Reading a nanobody interface against a THUMP-like domain

The starting design is a nanobody that has no dependable placement on its target, a THUMP-like domain-containing protein from Actinomycetes. All structures and outcomes here come from computer prediction, and none has been tested experimentally.

The target sequence is: MAQREARLPWARRFVVTEAMPFNVKRLRAALRDRGVGRLTVKKRGVSIEPDQLRRQLRLKGDASATCVLTRAGSTQVALLVSGP

The starting nanobody is: QVQLVESGGGLVQTGGSLRLSCAASGRVNGDLSIGWFRQAPGKEREFVSSIGFGSDRTFYANSVKGRFTISRDNAKNTVYLQMNSLKAEDTAVYYCAALGLYYDDEETTTVRYYWGQGTQVTVSS

Predicted structure:
Amino acid sequence: MAQREARLPWARRFVVTEAMPFNVKRLRAALRDRGVGRLTVKKRGVSIEPDQLRRQLRLKGDASATCVLTRAGSTQVALLVSGP
Amino acid sequence: QVQLVESGGGLVQTGGSLRLSCAASGRVNGDLSIGWFRQAPGKEREFVSSIGFGSDRTFYANSVKGRFTISRDNAKNTVYLQMNSLKAEDTAVYYCAALGLYYDDEETTTVRYYWGQGTQVTVSS
């Protein structure tokens, strides 16, 4: 019982709370609704530049968040995550 | 593991409606965002719609906006895709997906999609 979370040593450090097609306007709105002013951008399989994206988002707020930019099939997607 | 089972596909005439269901089991604490994707013959799997965990914020591909509606019934661990005003170009295998995020070391982030088996939707005139 005590070893239940160790069965997958690389498993599930973060929860994906939102998934959306990548769009700067939509991403900005979602982040501003959450009061996010500091955004960590991670990417996999996309050519979007994180520093350029942060400048385009023009975020204001005191909260922090992480966004993963990736691809699902033919669609670039933005994932908002929470944890640990 | 998360297990996803799609249902509700079938044959329908142009202009018709179908409701797809995605039942989730395995209980990843009920805390995954769920999306619908589709794959037509000879094409890549493409995004259709998603609903977020917690916020229930929804997103739609432009090609389906206004015609498709995604919703969630948390009591049944089920996500629905109501498809109205169906067109021939909506013909595809529809998959639901749950998104998982893993670290496999301190610098690497792995995104995994947990896919269902798919349900065929065929729209004919």
């Amino acid at each position: 019982m005590a070893q239940r979370e160790a069965r997958l040593p690389w498993a599930r450090r973060f929860v994906v709370t939102e998934a959306m097609p990548f769009n700067v306007k939509r991403l900005r709105a979602a982040l501003r609704d959450r009061g996010v002013g500091r955004l960590t951008v991670k990417k996999r399989g996309v050519s979007i530049e994180p520093d350029q994206l942060r400048r385009q988002l023009r975020l204001k707020g005191d909260a922090s968040a992480t966004c993963v930019l990736t691809r699902a099939g033919s669609t670039q997607v933005a994932l908002l995550v929470s944890g640990p | 593991q998360v297990q996803l089972v799609e249902s509700g596909g079938g044959l329908v005439q142009t202009g018709g409606s179908l409701r797809l269901s995605c039942a989730a089991s395995g209980r990843v604490n009920g805390d995954l965002s769920i999306g619908w994707f589709r794959q037509a013959p000879g094409k890549e799997r493409e995004f259709v719609s998603s609903i977020g965990f917690g916020s229930d914020r929804t997103f739609y591909a432009n090609s389906v906006k206004g015609r498709f509606t995604i919703s969630r019934d948390n009591a049944k661990n089920t996500v629905y895709l109501q498809m109205n005003s169906l067109k021939a170009e909506d013909t595809a295998v529809y998959y639901c997906a749950a998104l998982g995020l893993y670290y496999d070391d301190e610098e690497t982030t792995t995104v995994r999609y947990y896919w269902g088996q798919g349900t065929q939707v065929t729209v004919s005139s």

Residues are numbered sequentially along each chain, not by an antibody scheme, and belong to the binder unless marked as the target's. Each round makes replacements in the incumbent, the best design so far.

In round 1, given S33F/F53Q, the variant is expected to roughly equal the incumbent, here the starting design, in binding. CDR1 gains an aromatic ring and CDR2 trades one for a polar amide. Neither design settles on the target, so there are no contacts to compare, and the start stays.

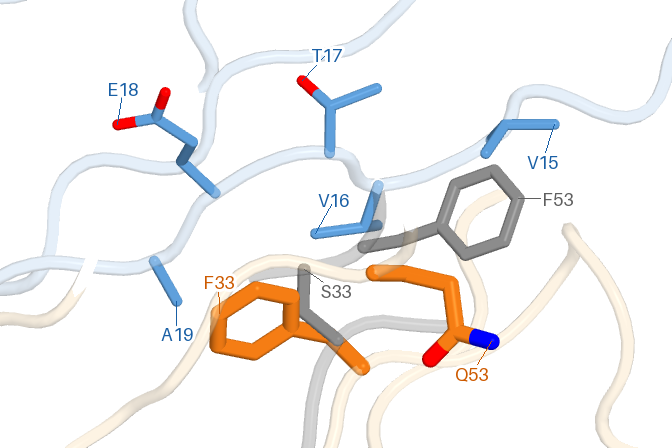
S33F/F53Q with target residues V15 to A19; close-ups show old side chains in gray, new ones in orange and the target in blue. Each close-up shows one of several predicted models, with close polar atoms joined by dashes; the text follows the consensus of the predictions, so the two can differ.

Round 2 sets Y113F against the incumbent, and the prediction is better binding. A credible pose appears, with F113 of CDR3 resting on the target's A72. Only a hydroxyl has been removed, which suggests that this small nonpolar patch prefers a plain ring to one with a polar tip. Y113F is carried forward.

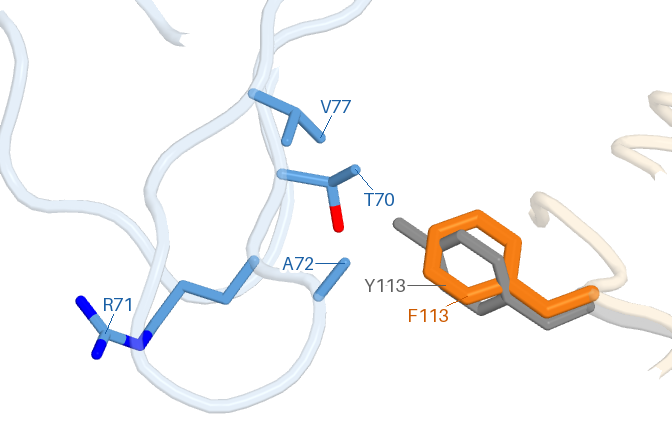
Y113F with target residues T70, R71 and A72.

In round 3, binding under R27L/Y103D is predicted to be about the same. In CDR1, L27 removes a positive charge from beside the target's R13, but in CDR3, D103 gives up tyrosine's packing on that arginine. Neither new residue holds a contact, though S33 gains a backbone hydrogen bond with the target's V16. Gains and losses may cancel, and the incumbent stays.

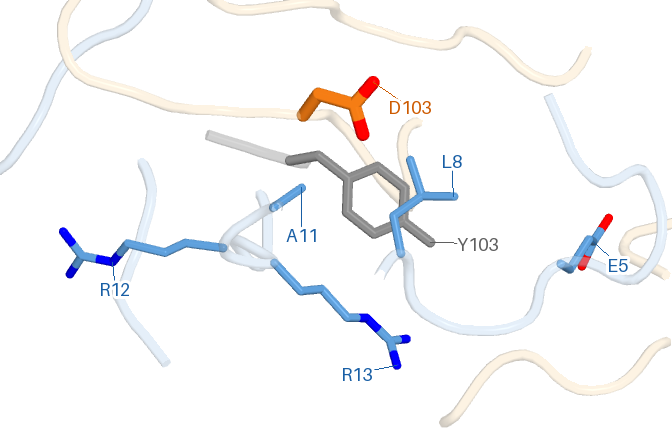
Y103D with target residues L8, A11, R12 and R13.

Given F59Y/F113G in round 4, the variant is expected to fall short of the incumbent. F59 of CDR2 lay against the target's M20, and F113 against its A72. One nonpolar contact acquires a hydroxyl, the other loses its side chain, and the pose becomes uncertain. Either could be responsible, and both are dropped.

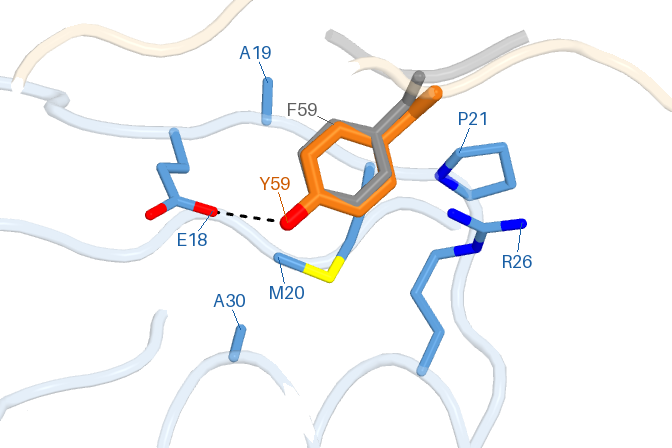
F59Y with target residues E18 to P21, R26 and A30.

Round 5 tries S33R/F113Y, with a worse predicted result. S33 touched the target's V16 and hydrogen bonded to the backbone of its V16 and T17, a close fit that arginine may be too long for. Position 113 also regains the tyrosine of the unsettled start. No reliable pose survives, and the incumbent stays.

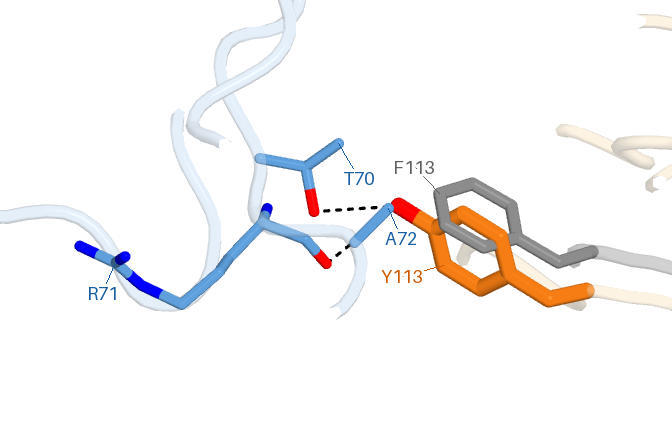
F113Y with target residues T70, R71 and A72.

Under Y103F/F113V, in round 6, predicted binding is impaired. The old rings met the target's R13 and A72, whereas the variant cannot be placed with confidence and is discarded. Valine may be too short to stand in for F113, although every replacement of that phenylalanine so far has had a companion that could share the blame.

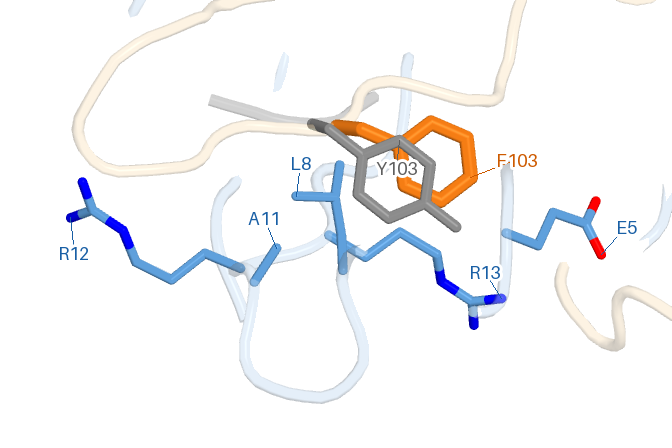
Y103F with target residues L8, A11, R12 and R13.

Given L101V/Y103E/D105S, round 7 is expected to surpass the incumbent. L101 only grazed the target's R13 and F14, but V101 nestles against its F14, V16 and V81 and makes a backbone hydrogen bond with F14. E103 leaves the target's R13 for salt bridges with its R12 and K42, a backbone bond with R12 and packing on F14. S105 loses aspartate's salt bridge to the target's R4 and brushes its W10, while F53 stops packing on the target's T17.

All three are kept, and the credit cannot be divided. Glutamate's extra reach may explain why it finds partners that aspartate missed in round 3, but its neighbors have changed too.

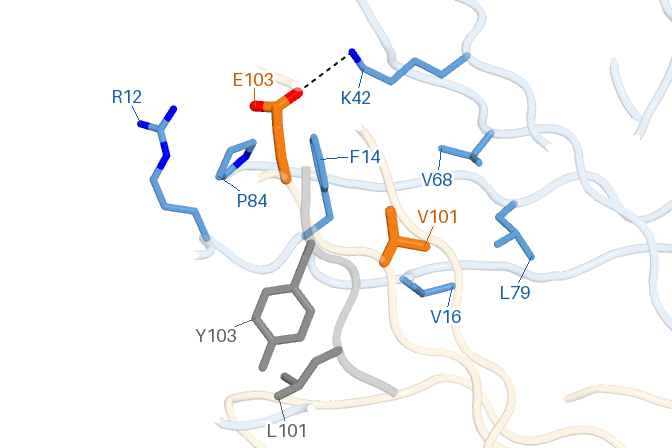
Y103E and L101V with target residues including R12, F14, V16 and K42.

Round 8 compares F53L with the incumbent and predicts equivalent binding. Leucine preserves the backbone hydrogen bond with the target's T17 and shifts its packing from the target's V15 to T17, while V111 picks up the target's L79. A ring seems unnecessary here, perhaps because the backbone does much of the work. F53 stays.

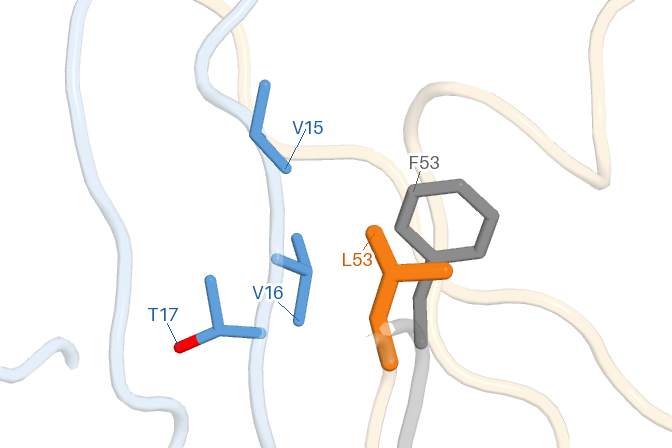
F53L with target residues V15, V16 and T17.

In round 9, binding under F59L/R112F is predicted to be severely impaired. F59 lay on the target's M20, R112 of CDR3 had no lasting partner, and the variant has no trustworthy pose. Leucine might fit poorly, or R112 might support its own loop, but the contacts cannot decide. Both replacements are dropped.

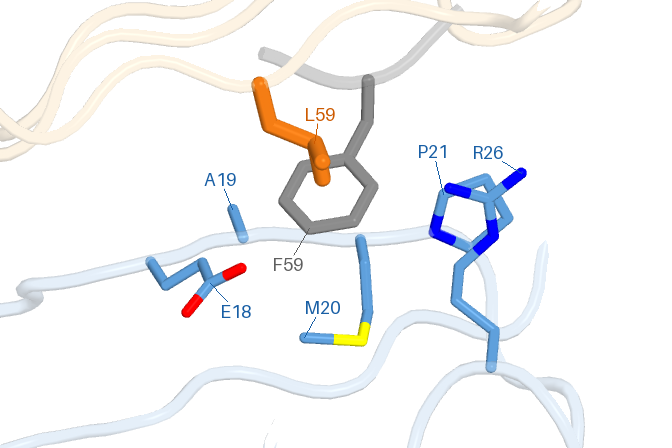
F59L with target residues E18 to P21 and R26.

Given L32F/T110Q, round 10 is expected to outdo the incumbent. In CDR1, L32 only skimmed the target's R13 and V16, whereas F32 packs on R13, as flat rings often do on arginine. In CDR3, Q110 reaches a hydrogen bond with the target's R44 where the shorter threonine held nothing. Either may help, and both are carried forward.

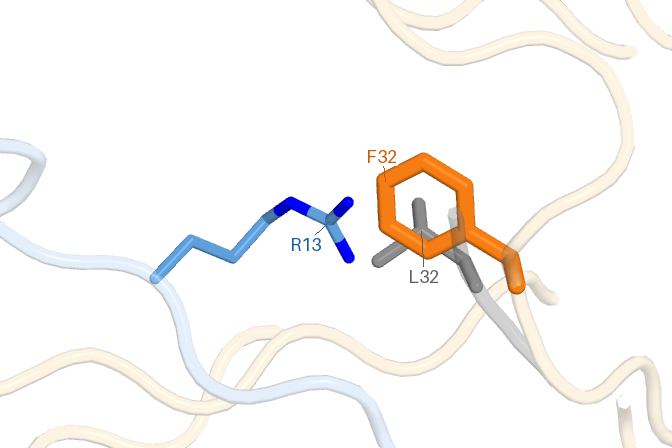
L32F with the target's R13.

Round 11 tests F32D/S33V/D104T, and the prediction is roughly a tie. D32 swaps packing on the target's R13 for a salt bridge, but D31 loses its own bridge to that residue. V33 gives up serine's contacts, and T104 comes only lightly against the target's L8 and A11. Elsewhere, packing is gained on the target's A19 and A30 and lost on its V15 and V81. This looks like a reshuffle, and the incumbent stays.

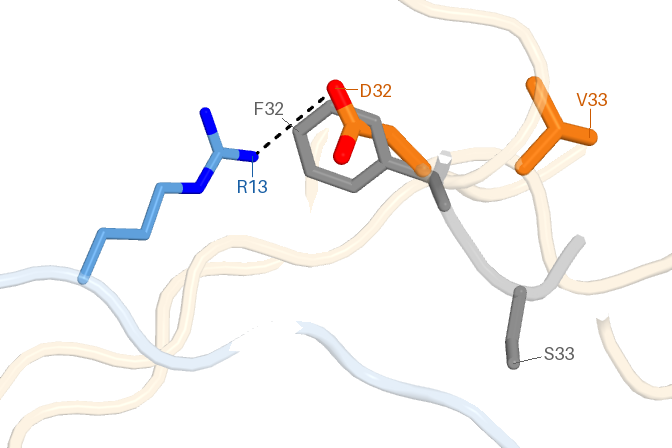
S33V and F32D with the target's R13, the old binder overlaid on the new pose.

Under S33E/F53G/R57G, in round 12, predicted binding is greatly impaired. S33 and F53 held the target's strand from V15 to T17, while R57 of CDR2 formed salt bridges with the target's E18 and D33. The variant removes a ring and a positive charge, adds an acid near that strand and loses any dependable pose. Disturbing so many neighboring contacts is probably too much, and it is discarded.

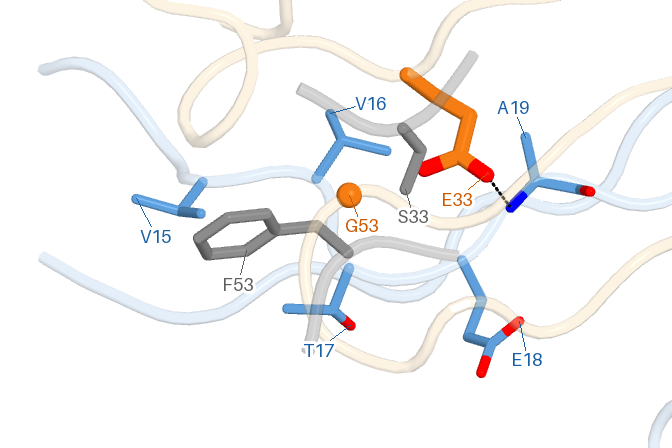
S33E and F53G with target residues V15 to A19.

Given N29D/G52S, round 13 is expected to fall far short of the incumbent. Position 29 in CDR1 has no regular partner before or after. In CDR2, S52 hydrogen bonds to and packs on the target's E18, which glycine hardly reached. D31 loses its salt bridge with the target's R13, but round 11 tolerated that, so the contacts do not explain the size of the drop. Neither replacement is kept.

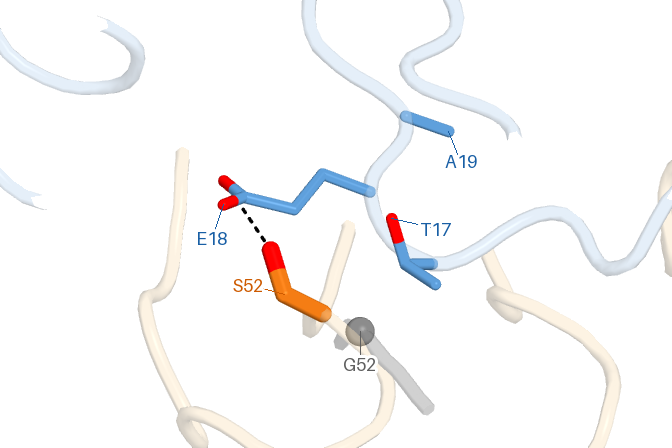
G52S with target residues T17, E18 and A19.

Round 14 puts S33A/L99I/G100L against the incumbent, and predicted binding comes out better. A33 sheds serine's hydrogen bonds but still touches the target's V16. In CDR3, I99 keeps the target's L79 while leaving its V16, and L100 adds packing on its R13. The backbone bond of F53 moves from the target's T17 to V16, S55 bonds to the backbone of T17, and hydrogen bonds from E44 and T109 to the target's S74 and R44 disappear. A better overall fit may outweigh the lost bonds, and all three replacements are kept.

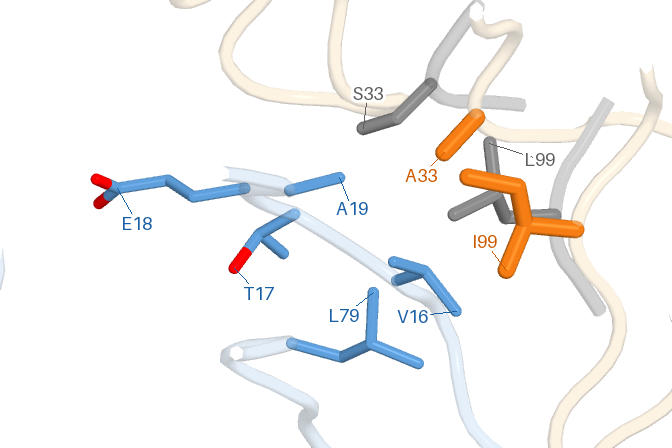
S33A and L99I with target residues V16 to A19 and L79.

In round 15, binding under D31S is predicted to be preserved. D31 had a backbone hydrogen bond to the target's R13, whereas S31 packs on the target's V15 and makes a backbone bond with its V16. L100 loses its packing on the target's R13. The exchange appears even, and D31 stays.

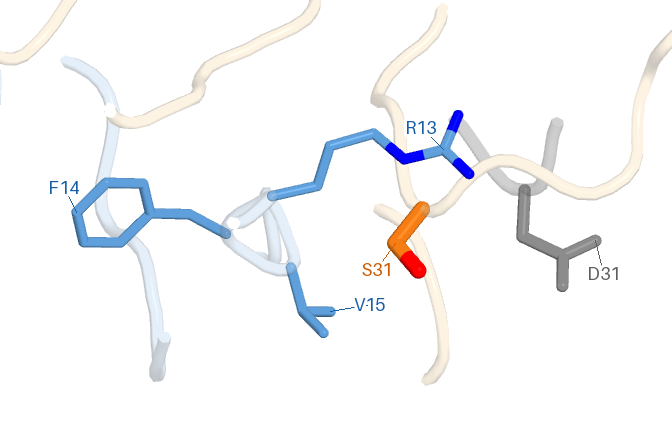
D31S with target residues R13, F14 and V15.

Given D31S/G54A, round 16 is expected to trail the incumbent. S31 again bonds to the backbone of the target's V16, now without packing on its V15, and position 54 has no stable contact in either form. Since D31S alone was neutral, the added G54A is the likely cause, perhaps because CDR2 needs a backbone shape that glycine adopts more easily. The pair is dropped.

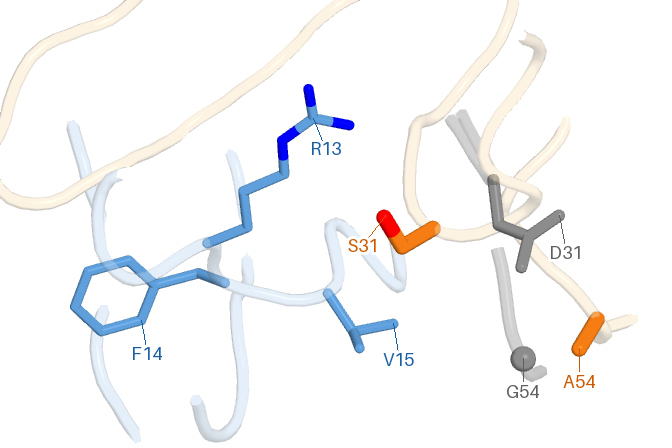
D31S/G54A with target residues R13, F14 and V15.

Round 17 weighs S55R/F59I against the incumbent and predicts better binding. In CDR2, R55 gives up serine's hydrogen bond to the backbone of the target's T17, and I59 covers the target's E18 and M20 just as phenylalanine did. N62 also loses a hydrogen bond to the target's R26. These contacts leave the gain unexplained, but both replacements are carried forward.

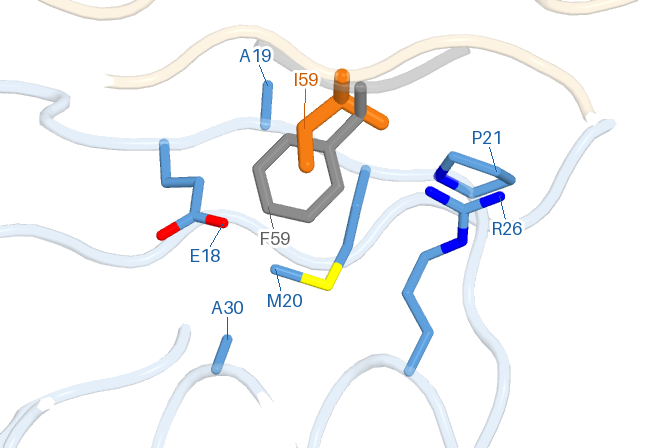
F59I with target residues E18 to P21, R26 and A30.

Under D31S/I59F/E106L, in round 18, predicted binding is impaired. S31 trades a salt bridge with the target's R13 for contacts with its V15 and V16. F59 adds the target's A19 to its packing, and position 106 in CDR3 remains unengaged. N62 regains its bond to the target's R26, and R57 no longer lies near the like charge of the target's R34. The contacts look favorable enough that they give no clear reason for the loss, and the incumbent stays.

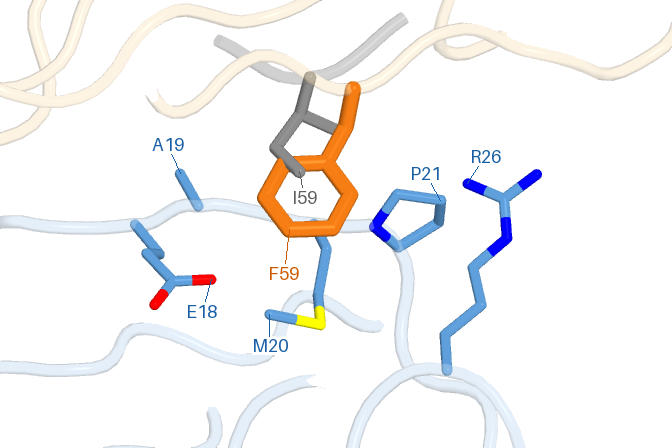
I59F with target residues E18 to P21 and R26.

The best design overall is that of round 17, which has a confident interface and is predicted to bind far better than the start. It carries L32F/S33A/S55R/F59I/L99I/G100L/L101V/Y103E/D105S/T110Q/Y113F, although F32 and Q110 no longer show the contacts they arrived with.

Its sequence is: QVQLVESGGGLVQTGGSLRLSCAASGRVNGDFAIGWFRQAPGKEREFVSSIGFGRDRTIYANSVKGRFTISRDNAKNTVYLQMNSLKAEDTAVYYCAAILVYEDSEETTQVRFYWGQGTQVTVSS

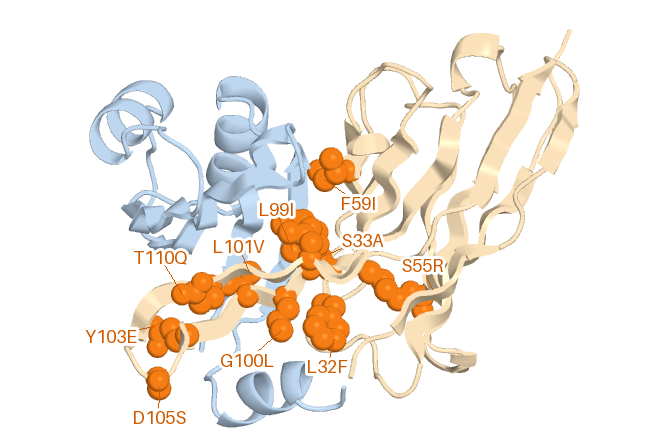
The final complex, with the target in pale blue, the binder in pale orange and side chains that differ from the start as orange spheres.

For this target, the predictions favor a binder that hydrogen bonds along the backbone of the target's R12, F14 and V16, here through E103, V101 and F53. They favor nonpolar side chains beside those bonds: valine at 101 on the target's F14, V16 and V81, isoleucine at 99 on its L79, isoleucine at 59 on its M20, and phenylalanine or leucine at 53. The target's T70 and A72 suit phenylalanine at 113, the only replacement to improve predicted binding alone, with framework residues F37 and W115 also resting on A72. The target's basic loop suits glutamate at 103 for R12, and packing from L100 and Y102 for R13, with an acid at 31 seemingly optional.

The predictions also lean toward a small residue at 33 and glycine at 54. They discourage long charged side chains at 33, replacing F113 or G52, and stripping F53 and R57 together, though these warnings come mostly from combined replacements. More contacts alone do not ensure better predicted binding.